Substitutions in a minibinder against Biomphalaria Cerebellin-1-like

The target is Cerebellin-1-like from Biomphalaria.

Target sequence: MWTVGLFCLLFCSLSATTAQEECVDESAVISSVGITNIRVVQQGQILKYQKINANLGNGYDSNTGIFTAPRAGVYTVYLNGRSQKDKELYMALYLNNNKQRIMTIFTSVNNKHGRTNNSATLKLNKGDRLYVKAERDSYLWAEEDNTFNSMTIQRVAFS

Starting binder sequence: SEAEDALIEATNAATSILARILKTLYRQLDKAEDQGADPEVIQRLKDQIDAVLKIHIGVDKAFDEGLEIINQ

In silico complex, binder last:
Amino acid sequence: MWTVGLFCLLFCSLSATTAQEECVDESAVISSVGITNIRVVQQGQILKYQKINANLGNGYDSNTGIFTAPRAGVYTVYLNGRSQKDKELYMALYLNNNKQRIMTIFTSVNNKHGRTNNSATLKLNKGDRLYVKAERDSYLWAEEDNTFNSMTIQRVAFS
Amino acid sequence: SEAEDALIEATNAATSILARILKTLYRQLDKAEDQGADPEVIQRLKDQIDAVLKIHIGVDKAFDEGLEIINQ
Repeated sequence: MWTVGLFCLLFCSLSATTAQEECVDESAVISSVGITNIRVVQQGQILKYQKINANLGNGYDSNTGIFTAPRAGVYTVYLNGRSQKDKELYMALYLNNNKQRIMTIFTSVNNKHGRTNNSATLKLNKGDRLYVKAERDSYLWAEEDNTFNSMTIQRVAFS
Repeated sequence: SEAEDALIEATNAATSILARILKTLYRQLDKAEDQGADPEVIQRLKDQIDAVLKIHIGVDKAFDEGLEIINQ
């Protein structure tokens, strides 16, 4: 009588804990990356975000600037940019070898640093590649302890 | 490769130094504008910033050329 009751309680506790841990680990895909210094990215170059705030699923490679989807699903991408004073920033998100831009960010303002952002949600297959290219020479601003030029890629649903 | 890693490290060091110089020049430009400095002083600072930006572009081009040589 007592041994059966104790076994049931331990079994239920272990099952719930195990299921929750497995679901969290397998489902999380998020890359949060940034550029933390003042720089120029020339037209046609892929932006390489060197600061890794998060890279669950290991999809982002800071050496190439390419995110490779580790799982199929629906992903949201957030882009943020800030330009150097009196300079422009014009960048676009691309998928694989497609020539069409998924989205752009652009700013060209005088006597101040520009700010721009955009987001897109899209279906990806495992192995699909996302990357940001400068459409024209882009002049990135940075400040100590503040990341203005950033990209966040998050899997938000199963496909 | 060790050669690619060394080139990446050297390029990052160079661009980090250029970023520090740019931060200093932009701070000096902001201060000069806030203080109402002569237009010649303001233009000289802008020219210095543009010169450093050209050097940054040159470092990136040298990196690309170095990668081509290493990967031949």

All structures and binding outcomes described here are computed predictions, not measurements.

For T15N, L53N and H56D together, the model expects binding to rise. On the binder's first helix, Asn15 rests against target Arg39, where threonine made no steady contact. On the second, Asn53 keeps leucine's packing on target Val40 and Tyr139 and adds a hydrogen bond to Gln84. Binder Asp56 stays against Arg39 and Val40 and forms a salt bridge with the arginine. The added polar pairings plausibly outweigh a lost salt bridge from binder Lys23 to target Glu144, although no substitution can be credited alone. All three are carried forward.

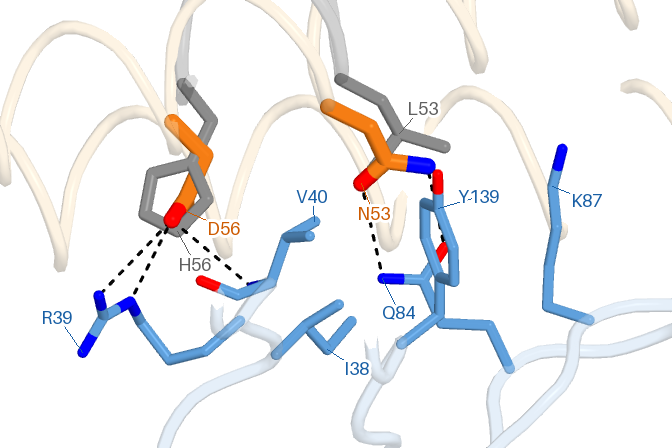
L53N and H56D near target Arg39, Val40, Gln84 and Tyr139, with old side chains in gray, new ones in orange and target residues in blue. These views use one predicted model apiece and draw its polar contacts as dashes; the text goes by what most predictions agree on, which may be fewer bonds.

With Y26R and D30I, the binder likely ranks far below the best design so far. On the first helix, Tyr26 hydrogen-bonds to target Gln84 and lies against Gln84, Lys85 and Trp141, while Asp30 pairs with Lys85. The variant cannot be placed reliably on the target, so its contacts are unknown. Trading an acid for a hydrocarbon and adding a positive charge may suit this lysine-bearing loop poorly.

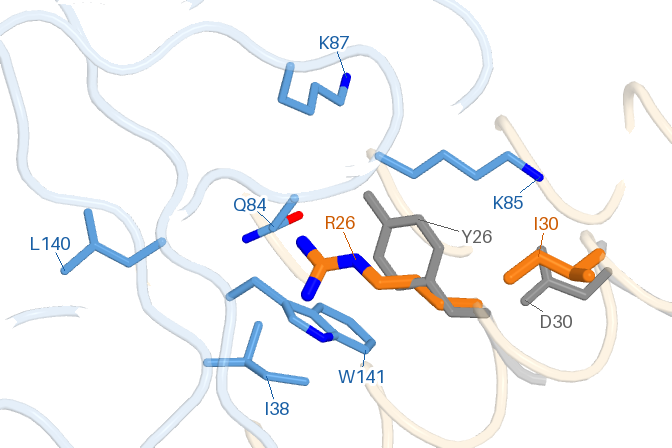
Y26R and D30I, laid onto the earlier design's pose, near target Gln84, Lys85 and Trp141.

The computed result for D30P with D64N is much weaker binding, with no dependable binding mode. Proline removes the salt bridge from binder Asp30 to target Lys85 and tends to disrupt helices. Asp64, on the second helix, only grazes target Gln45, making the proline the likelier cause.

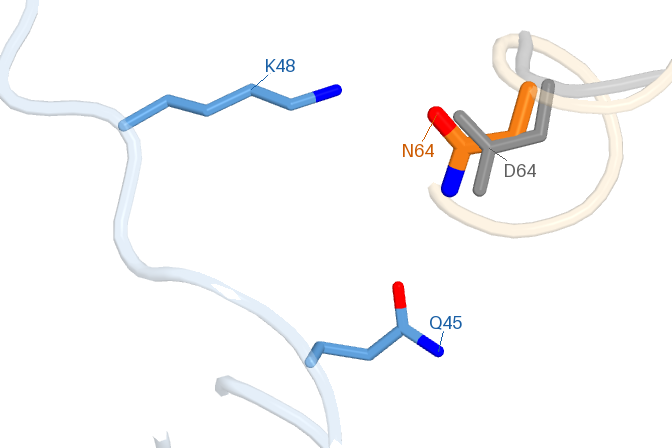
D64N, laid onto the earlier design's pose, near target Gln45 and Lys48.

Predicted binding under A19R and Y26M is severely impaired, and the binder's placement is uncertain. Ala19 on the first helix sits against target Asn37 and Ile38, where arginine may not fit. Methionine at binder position 26 lacks both the ring that lay on target Trp141 and the capacity of tyrosine's hydroxyl to donate a hydrogen bond.

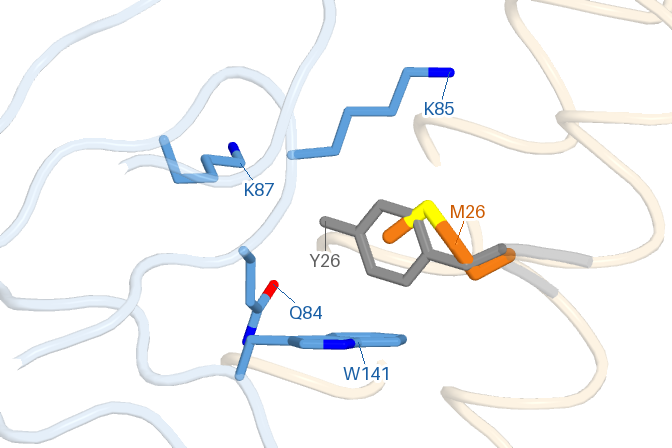
Y26M near target Gln84, Lys85 and Trp141.

For N53E and F63H, the model expects binding to fall steeply. Binder Glu53 still contacts target Val40 and Tyr139 but exchanges the Gln84 hydrogen bond for a salt bridge with Lys87. On the second helix, His63 packs against target Lys48, which phenylalanine only brushed, and hydrogen-bonds to the backbone of target Asn63. However, the binder shifts: its Tyr26 leaves Lys85, and its Glu33 and Asp50 lose their salt bridges to Lys85 and Lys87. The new contacts apparently do not repay these losses.

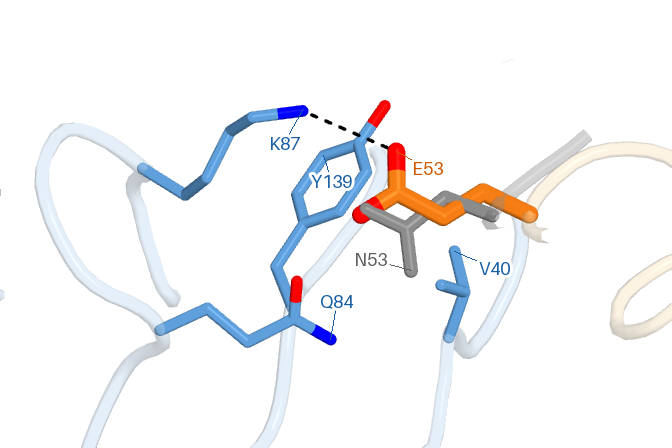
N53E near target Val40, Gln84, Lys87 and Tyr139.

With S16K and I17A, the binder likely ranks above the best design so far. Both lie on the first helix. Lys16, like serine, only skims target Asn37, and neither residue at position 17 touches the target steadily. The contacts do not explain the gain, though lysine and alanine generally favor helices more than the residues they replace. Both substitutions are kept.

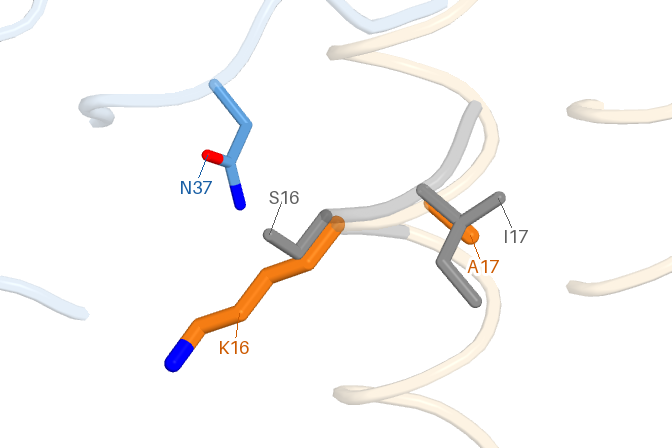
S16K and I17A near target Asn37.

The combination of K16M, A19I and Y26E is computed to bind far more weakly, with no clear position on the target. Binder Lys16 is peripheral, but isoleucine adds branched bulk where Ala19 meets target Asn37. Glutamate removes the Tyr26 ring from target Gln84 and Trp141. All three replacements of this tyrosine thus accompany large predicted losses, though none is tested alone.

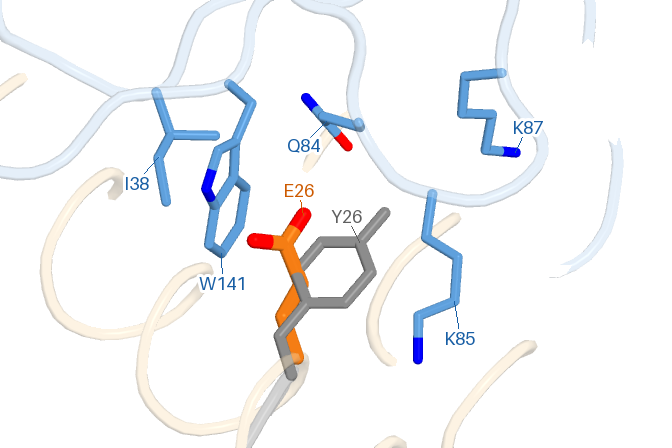
Y26E, laid onto the earlier design's pose, near target Gln84, Lys85 and Trp141.

Under D30F and D56E, modelled binding is strongly impaired and no reliable complex emerges. Phenylalanine cannot replace the charge pairing of binder Asp30 with target Lys85. Glutamate retains the charge of binder Asp56, but its extra length might disturb the salt bridge to target Arg39 and the hydrogen bond to the Val40 backbone. Losing Asp30 could also account for the whole effect.

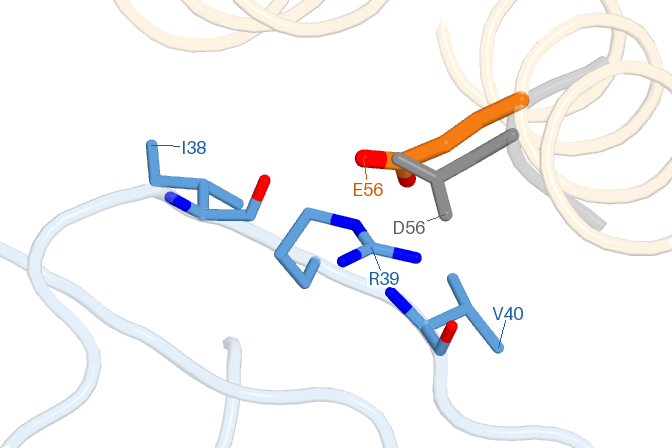
D56E, laid onto the earlier design's pose, near target Arg39 and Val40.

For D30T and N53D, the model expects binding to drop sharply and cannot settle on a pose. Threonine is polar but offers target Lys85 no opposite charge. Aspartate matches binder Asn53 in size but lacks the amide that can donate a hydrogen bond to target Gln84, and it puts a charge beside Val40 and Tyr139. Together with N53E, this suggests that an acid is unsuited to position 53.

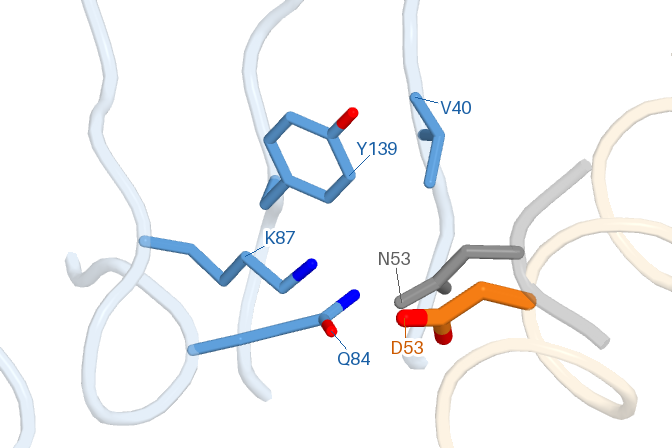
N53D near target Val40, Gln84, Lys87 and Tyr139.

With N15Q, A19V and D50T, the binder likely ranks well below the best design so far. Binder Gln15 has only a glancing contact with target Arg39, where asparagine packed against it. Val19 rests on target Ile38 in place of alanine's contact with Asn37. On the second helix, Thr50 reduces the salt bridge with target Lys87 to a hydrogen bond. Several loosened contacts may add up to the large loss.

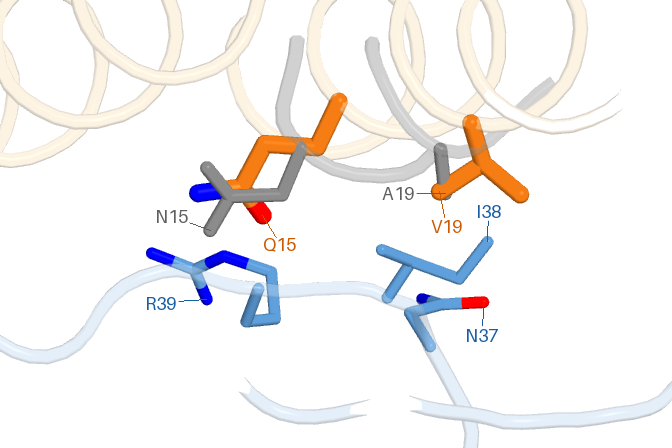
A19V and N15Q near target Asn37, Ile38 and Arg39.

The calculation for I57E with D60F gives much weaker binding and no trustworthy pose. On the second helix, Ile57 packs against target Val40 and Gln42, and Asp60 forms a salt bridge with Arg39. The variant puts a charge against the valine and a nonpolar ring beside the arginine, which probably mismatches both sites.

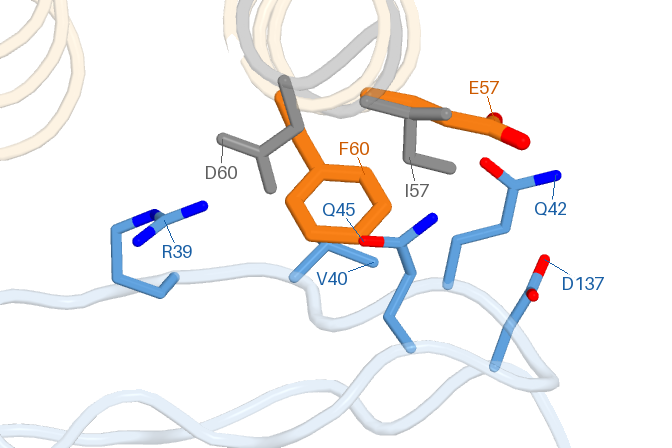
D60F and I57E, laid onto the earlier design's pose, near target Arg39, Val40 and Gln42.

Predicted binding under N15G and K46M is greatly reduced, and the complex is poorly defined. Glycine removes the side chain of binder Asn15 from target Arg39 and may loosen the first helix. Lys46 on the second helix has only marginal contact with target Asp86, although methionine would forfeit any attraction to that acid.

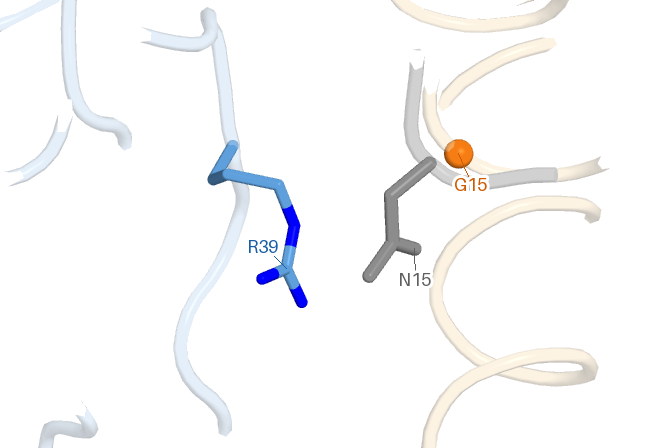
N15G, laid onto the earlier design's pose, near target Arg39.

For N15H and F63Y, the model expects binding to rise. Binder His15 keeps asparagine's packing against target Arg39 and adds a hydrogen bond, which an uncharged histidine ring can accept from arginine. Binder Tyr63, like phenylalanine, merely grazes target Lys48. The contacts point to the histidine, but the two effects are not separated. Both substitutions are carried forward.

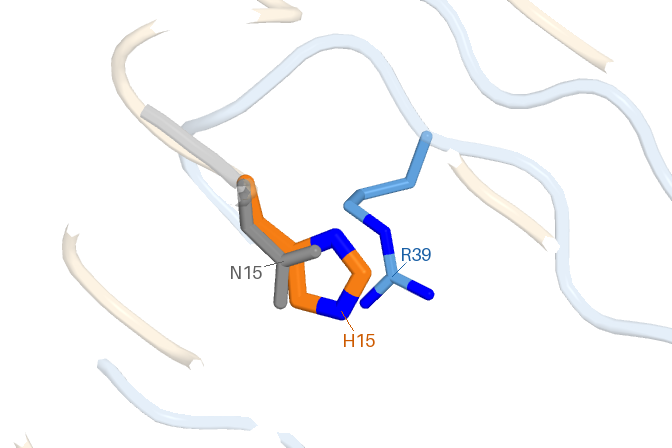
N15H near target Arg39.

With H15E, E33N and I57M, the binder likely ranks far below the best design so far, and its pose is unresolved. Glutamate could in principle pair with target Arg39, but it displaces the packed, hydrogen-bonded ring of binder His15. Asn33 on the first helix cannot form a salt bridge with target Lys85, and flexible methionine may fit target Val40 and Gln42 less well than Ile57 does.

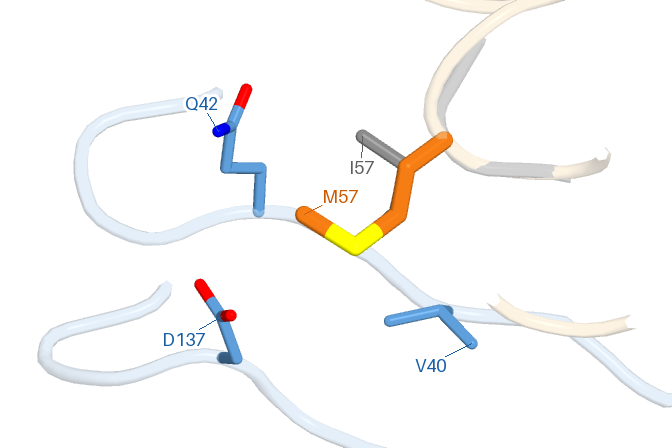
I57M, laid onto the earlier design's pose, near target Val40 and Gln42.

Much weaker binding is computed for L22Q, D50S and N53R, without a credible placement. Glutamine puts a polar group where Leu22 of the first helix meets nonpolar target Ile38. Serine removes binder Asp50's salt bridge to target Lys87, while arginine replaces compact Asn53 with a long cation that this same lysine could repel.

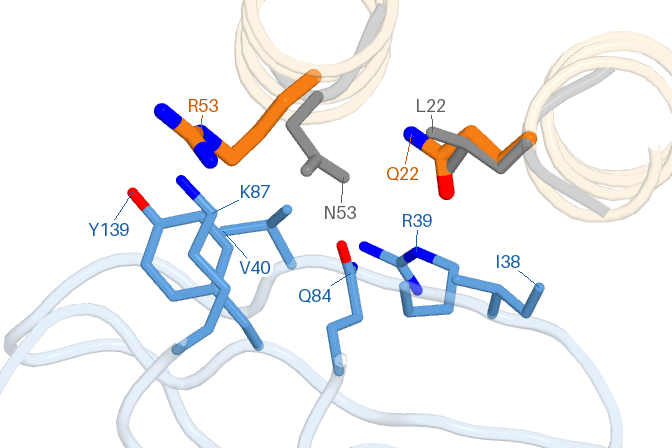
N53R and L22Q, laid onto the earlier design's pose, near target Ile38, Val40, Gln84 and Lys87.

Modelled binding under I8V and D50K is heavily impaired, again with an uncertain pose. Ile8 on the first helix hardly reaches target Asn63, and valine is a conservative replacement. Lysine at binder position 50 turns a salt bridge with target Lys87 into a meeting of like charges, the more probable cause.

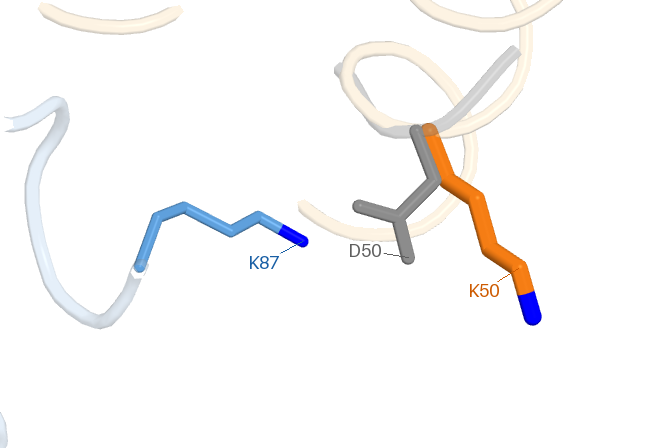
D50K, laid onto the earlier design's pose, near target Lys87.

The best design overall carries T15H, S16K, I17A, L53N, H56D and F63Y. It is predicted to bind far better than the starting design, with a confidently modelled interface.

Final binder sequence: SEAEDALIEATNAAHKALARILKTLYRQLDKAEDQGADPEVIQRLKDQIDAVNKIDIGVDKAYDEGLEIINQ

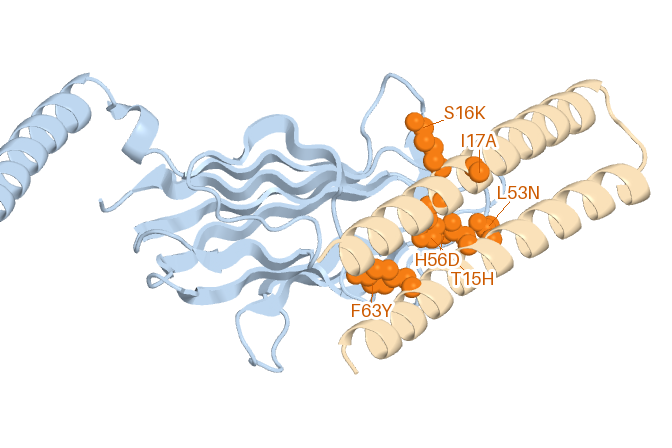
The whole final complex, with the target in pale blue, the binder in pale orange and side chains that differ from the start as orange spheres.

The predictions favor a binder that meets the target's basic residues with acids: Asp30 and Glu33 for target Lys85, Asp50 for Lys87, and Asp56 and Asp60 for Arg39. Binder His15 adds packing and a hydrogen bond at Arg39. Position 26 favors tyrosine, with a ring for target Trp141 and a hydrogen bond to Gln84. Position 53 favors a compact, neutral amide that also bonds to Gln84 while resting on target Val40 and Tyr139. Nonpolar contacts come from small Ala19 at target Asn37 and Ile38, Leu22 at Ile38, and Ile57 at Val40 and Gln42.

The predictions disfavor removing or reversing those acidic charges, replacing Tyr26, enlarging Ala19, placing a charge at position 53, making positions 22 or 57 polar, and putting glycine or proline within the helices. Because every variant combines substitutions, these preferences are inferences, best supported at binder positions 19, 26, 30, 50 and 53, where several different replacements accompany large predicted losses.